# Substitutions in a nanobody directed at a YbjN domain-containing protein

The target is a bacterial YbjN domain-containing protein, possibly a single domain of it. Its site consists of β-strands and adjoining loops, and mixes hydrophobic, polar and charged side chains.

Target sequence: MITDFLHKCGDTDKEFVSENEWWVVSGSVKVQIFLTNMEENAELVVAANLFPYPEQNAEVNAYVLKLNGTLKLKGVSFGIRNQHLILSYIRPVQGLDPGELEWIIASIAVIADEYDDFLIEKFKL

Starting binder, a 118-residue nanobody: QVQLQESGGGLVQAGGSLRLSCAGSGRGSIIVTFAWFRQAPGKEREFVSSINLQFDVIVYRDSVKGRFTIARDNAANAVYLQMNSLKPEDTAVYYCAASVINVVKTYWGQGTQVTVSS

Predicted complex (target, then binder):
Amino acid sequence: MITDFLHKCGDTDKEFVSENEWWVVSGSVKVQIFLTNMEENAELVVAANLFPYPEQNAEVNAYVLKLNGTLKLKGVSFGIRNQHLILSYIRPVQGLDPGELEWIIASIAVIADEYDDFLIEKFKL
Amino acid sequence: QVQLQESGGGLVQAGGSLRLSCAGSGRGSIIVTFAWFRQAPGKEREFVSSINLQFDVIVYRDSVKGRFTIARDNAANAVYLQMNSLKPEDTAVYYCAASVINVVKTYWGQGTQVTVSS
């Protein structure tokens, strides 16, 4: 299912890690895609790691939390996982089509590219 | 580079149990997913189970669900596969696989043989 969708996404570099997890390259961004289970109620998770974030910064946290509350991120959200600042998009897998998946991957890549260096420079990270 | 080392394979009677381990090593590498695959003679490699360490998500192949359990050991940078109620059809070489943060490449172990006799 997702593998077929990725073939329809065109010339994106792909790596098939398991039946439930994939990696793709979009621009300079490495994007993770996975399913939370192998059942109909699965959620699709699309995520990218921005930079290491082992020591949290209150100003950065407030800034990205405010961004999450806007419409600028197209449903993509900032988060902190595994000592990294990340971007993610989570939705039910039911009703997903290749155009939606491609859009989500591109959105994460564009937002990652826009904010990666910006946040590092603005907050002297 | 990540290096993966499996252990725990062996011969067991049907209905028995085995515990496989996979330890990852490699300076500066953060493993984000461990997975188990298996390959029986003359068959294609098939997915068994995975654990995404970044989002704490565990997935099983239907045929092993309820019998196999994947678990992490953060202190040892390792993953276990507890295999209970083993059947002859579980006989295969079991491979550990891993993905590393920001690396578009799957790393594979050498495999460990599991043989279930009837």
């Amino acid at each position: 299912m997702i593998t077929d969708f990725l073939h329809k996404c065109g010339d994106t570099d792909k790596e098939f890690v398991s039946e439930n997890e994939w990696w793709v390259v979009s621009g300079s961004v490495k994007v993770q895609i996975f399913l939370t289970n192998m059942e109909e109620n699965a959620e699709l998770v699309v995520a990218a790691n921005l930079f290491p974030y082992p020591e949290q910064n209150a100003e950065v946290n407030a800034y990205v939390l405010k961004l999450n509350g806007t419409l600028k991120l197209k449903g993509v959200s900032f988060g902190i996982r595994n000592q990294h600042l990340i971007l993610s998009y989570i939705r039910p897998v039911q009703g997903l089509d290749p155009g939606e998946l491609e859009w989500i991957i591109a959105s994460i890549a564009v937002i990652a590219d826009e904010y990666d260096d910006f946040l590092i420079e603005k907050f002297k990270l | 580079q990540v290096q993966l080392q499996e252990s725990g394979g062996g011969l067991v009677q049907a209905g028995g149990s085995l515990r496989l381990s996979c330890a990852g090593s490699g300076r500066g590498s953060i493993i984000v997913t461990f997975a188990w695959f298996r390959q029986a003679p003359g068959k294609e490699r098939e997915f068994v189970s995975s654990i995404n360490l970044q989002f704490d998500v565990i997935v099983y192949r239907d045929s092993v669900k309820g019998r196999f359990t994947i678990a992490r050991d953060n202190a040892a940078n390792a993953v276990y596969l507890q295999m209970n109620s083993l059947k002859p059809e579980d006989t295969a070489v079991y491979y550990c696989a891993a993905s590393v943060i920001n690396v578009v490449k799957t790393y594979w172990g050498q495999g460990t043989q599991v043989t279930v006799s009837s």

Numbering is sequential along each chain and follows no antibody scheme. All structures and binding outcomes are computational estimates, and none has been measured. Each mutant is compared with the baseline, the best design up to that point.

## Val57Ala

Carrying Val57Ala in CDR2, the binder is predicted to attach about as firmly as before. Valine rests against target Phe34 and Thr36, whereas alanine reaches only Phe34, suggesting that the Thr36 contact contributes little. Val57 stays.

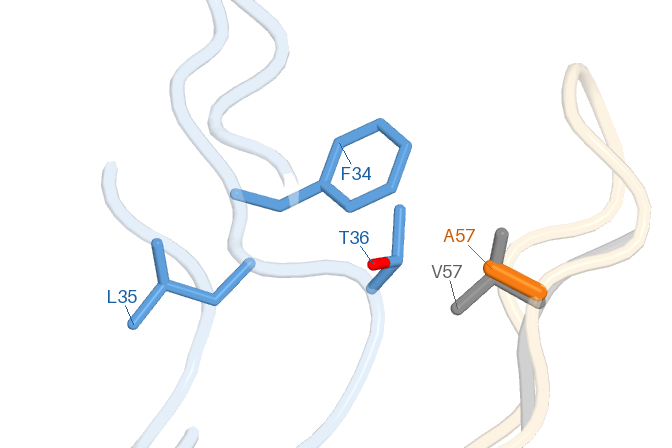
Val57Ala near target Phe34 and Thr36, with the old side chain gray, the new one orange and target residues blue. Dashes in these pictures mark polar contacts in a single prediction; only those that persist from model to model count as bonds in the text.

## Asn102Phe

With Asn102Phe in CDR3, predicted binding moves upward. Asparagine only grazes target Lys30 and Asn49, while phenylalanine lies against Asn49, Leu50 and His84, probably burying more surface. Binder Ser99 also gains a hydrogen bond to target Lys30. The mutant becomes the baseline.

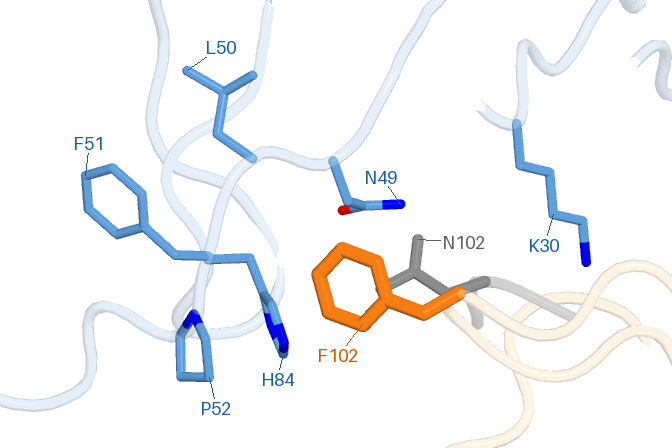
Asn102Phe with target Lys30, Asn49, Leu50 and His84.

## Ser50Thr

Ser50Thr in CDR2 improves modelled binding and is carried forward. A hydrogen bond to target Asn20 gives way to packing against Ser18, and binder Trp108 gains contact with target Phe16. The added packing apparently outweighs the lost bond.

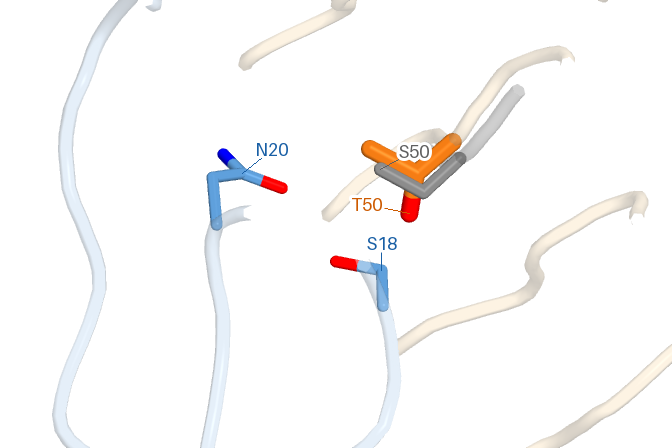
Ser50Thr beside target Ser18 and Asn20.

## Leu53Trp

In the modelled complex, the Leu53Trp mutant binds less favorably than the baseline. This CDR2 leucine has no persistent target contact, whereas tryptophan touches and hydrogen-bonds to target Asn82, and binder Asp56 gains a salt bridge to target Arg81. However, binder Asn52 loses a bond to target Gln32, and binder Gln54 its packing against target Asn82. Disturbing these neighbors may cost more than is gained, and Leu53 stays.

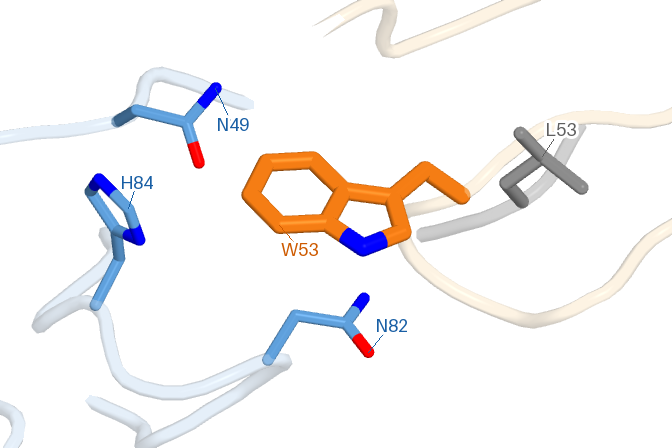
Leu53Trp with target Asn49, Asn82 and His84.

## Ser99Ala

With Ser99Ala in CDR3, the binder is expected to underperform the baseline. Alanine keeps contact with target Val17 and adds Trp23, but lacks the hydroxyl that bonds to Lys30. That loss may explain the decline, although packing also shifts elsewhere. Ser99 is retained.

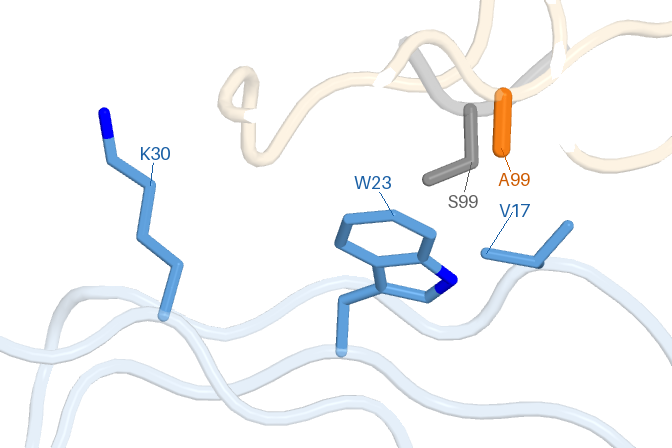
Ser99Ala among target Val17, Trp23 and Lys30.

## Thr50Asp

Carrying Thr50Asp, the binder is predicted to attach more firmly. Aspartate preserves the packing against target Ser18 and adds a hydrogen bond to it, which seems to outweigh any repulsion from nearby target Glu21. Asp50 enters the baseline.

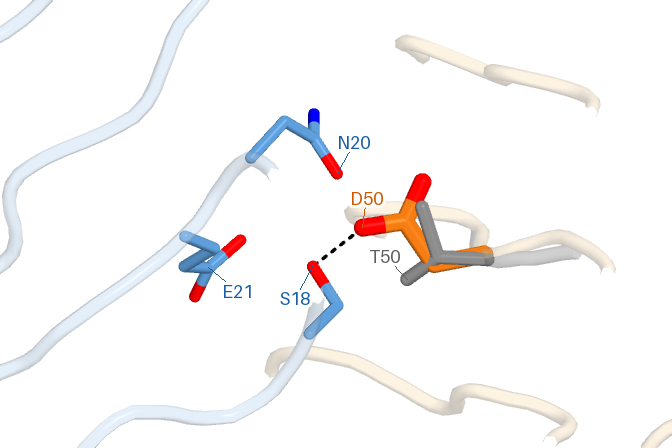
Thr50Asp beside target Ser18, Asn20 and Glu21.

## Phe102Asn

The reversion Phe102Asn sends predicted binding sharply downward. Packing against target Asn49, Leu50 and His84 dwindles to glancing contact with Lys30 and Asn49, and binder Thr33, Phe37 and Asp50 also lose packing. This supports an anchoring role for the ring, which is kept.

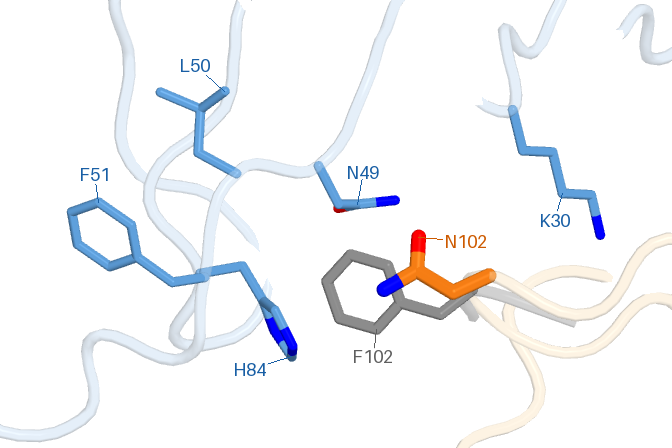
Phe102Asn with target Lys30, Asn49, Leu50 and His84.

## Asn52Val

Asn52Val in CDR2 greatly impairs computed binding. Valine still touches target Phe34 but cannot reproduce the amide's hydrogen bond to Glu21, and several other contacts rearrange. The target's carboxylate probably needs a polar partner here, and Asn52 stays.

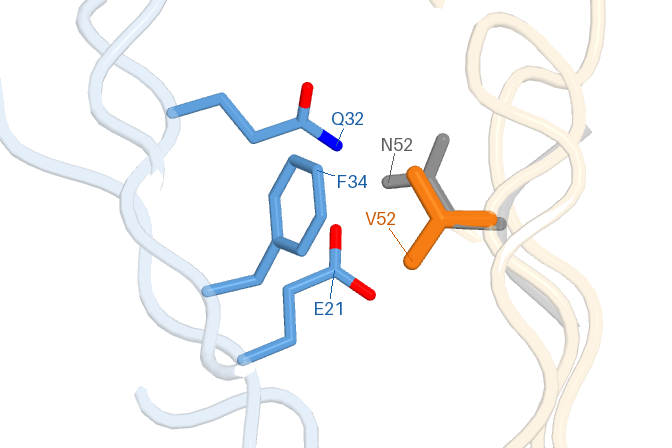
Asn52Val near target Glu21, Gln32 and Phe34.

## Asn52Val and Phe55Trp

In the model, the mutant combining Asn52Val and Phe55Trp binds less favorably than the baseline. The bond to target Glu21 is again missing. Tryptophan, also in CDR2, keeps phenylalanine's contacts with target Phe34, Val45, Ala47, Arg81 and Ile86, and extends to Ser88 and Ile90. The decline is milder than with Asn52Val alone, suggesting partial compensation by the larger ring. The pair is not adopted.

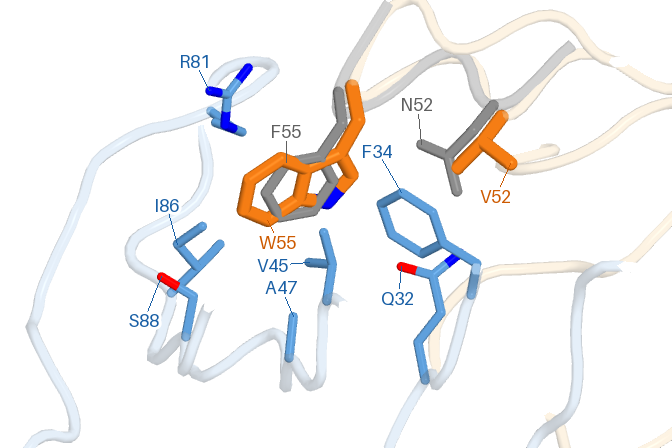
Asn52Val and Phe55Trp with target Gln32, Phe34, Val45, Ile86 and Ser88.

## Phe55Trp and Ala97Arg

With Phe55Trp and Ala97Arg in place, the binder is predicted to outbind the baseline. Tryptophan again reaches target Ser88 and Ile90. In CDR3, where alanine only brushes target Val17, arginine forms a salt bridge with Glu15, lies against Phe16 and hydrogen-bonds to the backbone of Phe16 and Val17. Both substitutions are carried forward, although this comparison cannot divide the credit between them.

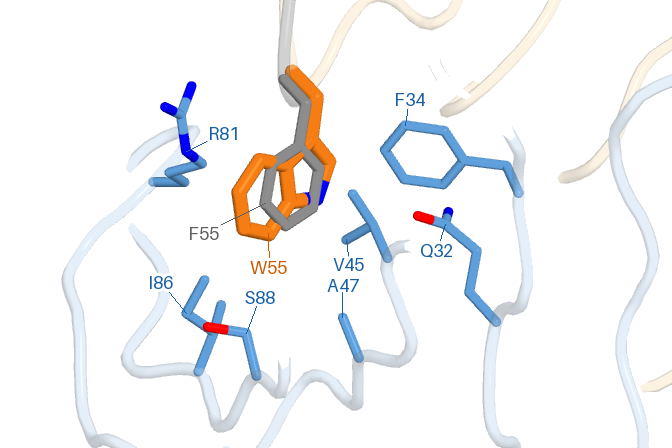
Phe55Trp among target Phe34, Val45, Ala47, Arg81, Ile86 and Ser88.

## Thr33Lys

Carrying Thr33Lys in CDR1, the binder is expected to attach far less firmly. Lysine still contacts target Val17 and Glu21, and exchanges threonine's hydrogen bond to Glu21 for a salt bridge. Yet binder Asp50, Gln54 and Ser99 all lose packing, so the long side chain may fit poorly despite its complementary charge. Thr33 remains.

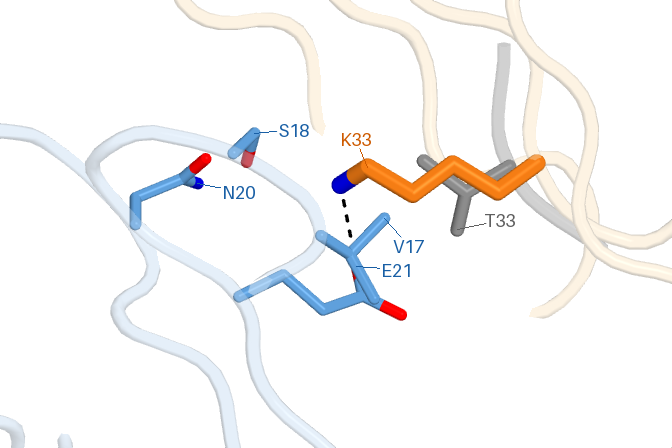
Thr33Lys near target Val17, Ser18, Asn20 and Glu21.

## Trp55Phe

The reversion Trp55Phe moves predicted binding downward. The smaller ring no longer reaches target Ser88 and Ile90, and binder Val104 and Thr106 also lose contacts. Because binder Arg97 is unchanged, this mutant isolates a benefit of Trp55, plausibly fuller coverage of a largely hydrophobic patch. Tryptophan stays.

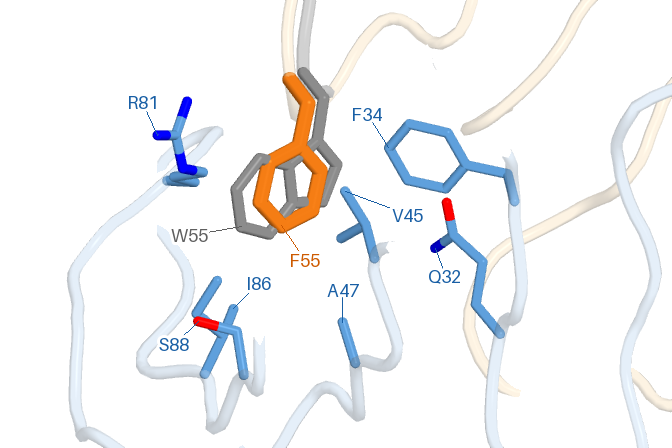
Trp55Phe among target Phe34, Val45, Ala47, Arg81, Ile86 and Ser88.

## Asn52Ser and Thr106Ile

Together, Asn52Ser and Thr106Ile severely impair modelled binding. In the baseline, binder Asn52 hydrogen-bonds to target Glu21 and Gln32, and Thr106 in CDR3 to target Glu15 and Trp23. Serine is shorter and isoleucine has no hydroxyl, so both sets of bonds could suffer. However, the mutant cannot be placed reliably on the target, leaving its contacts and each substitution's share unknown. Neither is kept.

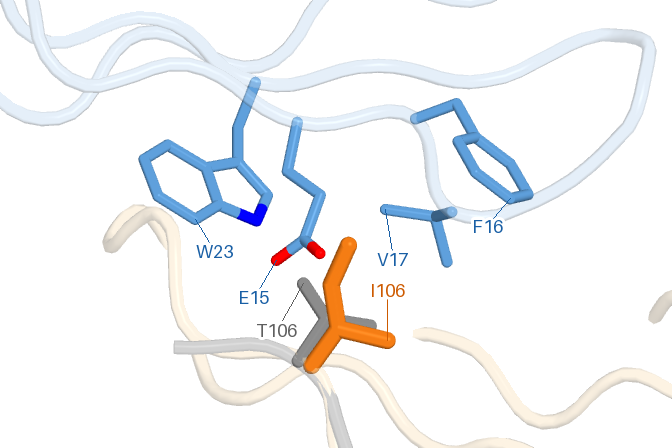
Thr106Ile, with the mutant superposed on the baseline's pose, near target Glu15, Phe16, Val17 and Trp23.

## Phe102Leu

In the computed complex, the Phe102Leu mutant binds less favorably than the baseline. Leucine retains contact with target Asn49 but not Leu50 or His84. Hydrophobicity alone seems insufficient without the reach of a broad ring, and Phe102 is retained.

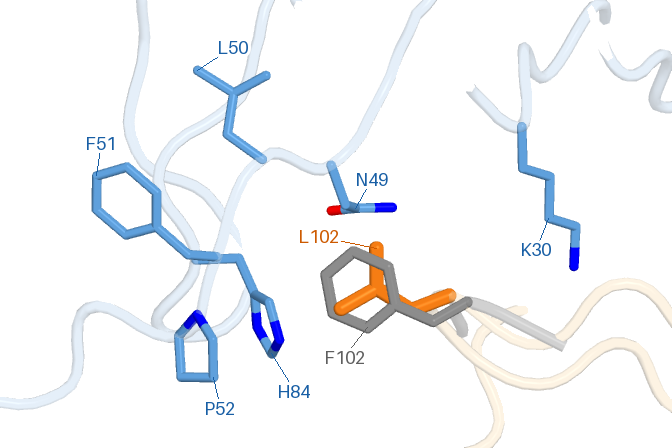
Phe102Leu with target Asn49, Leu50 and His84.

## Thr106Trp

With Thr106Trp in place, the binder is predicted to fall far below the baseline. Tryptophan bonds to target Asp13 and leans on Asp13, Glu21 and Trp23, but forfeits threonine's hydrogen bonds to Glu15 and Trp23. Binder Arg97 gains a salt bridge to target Glu21, while binder Asp50 loses hold of target Ser18. The bulky ring probably displaces the surrounding polar network. Thr106 stays.

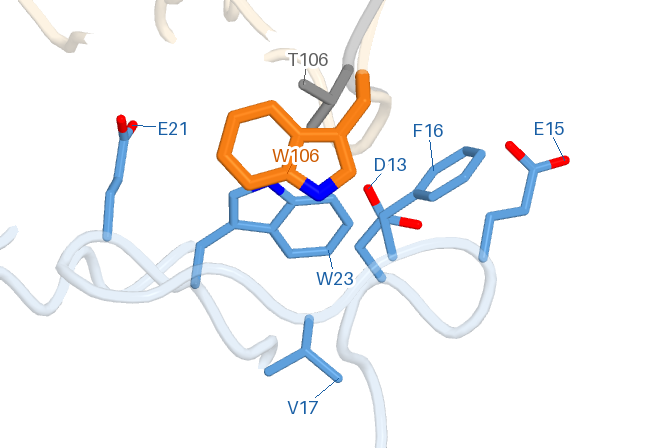
Thr106Trp near target Asp13, Glu15, Glu21 and Trp23.

## The design with Ser50Asp, Phe55Trp, Ala97Arg and Asn102Phe

The best design overall carries these four substitutions. It is predicted to bind far better than the starting nanobody, and its interface is modelled with confidence.

Final sequence: QVQLQESGGGLVQAGGSLRLSCAGSGRGSIIVTFAWFRQAPGKEREFVSDINLQWDVIVYRDSVKGRFTIARDNAANAVYLQMNSLKPEDTAVYYCRASVIFVVKTYWGQGTQVTVSS

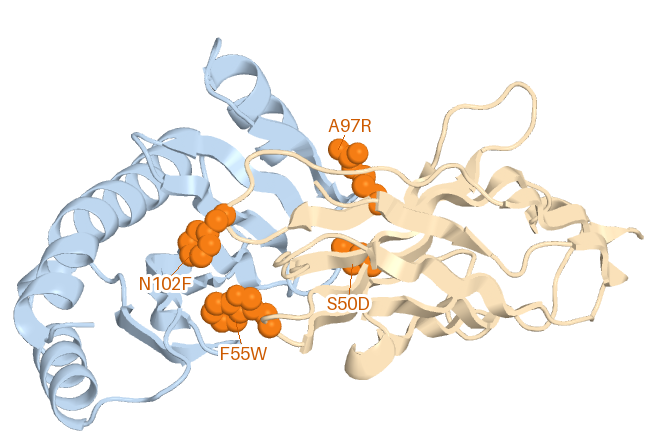
The final complex, with the target pale blue, the binder pale orange and side chains that differ from the start as orange spheres.

The predictions favor two aromatic anchors on the binder: Trp55 on the target patch running from Phe34 to Ile90, and Phe102 against target Asn49, Leu50 and His84. Around them, they favor compact hydrogen-bonding side chains, with binder Thr33 and Asn52 facing target Glu21, binder Asp50 facing target Ser18, binder Ser99 facing target Lys30, and binder Thr106 facing target Glu15 and Trp23. Binder Arg97 complements target Glu15 and the adjacent backbone, although its separate contribution is unresolved.

The predictions disfavor shrinking either anchor, removing the polar groups at binder positions 52 and 99, and placing long or bulky side chains at 33, 53 or 106, where new contacts come at the expense of existing ones.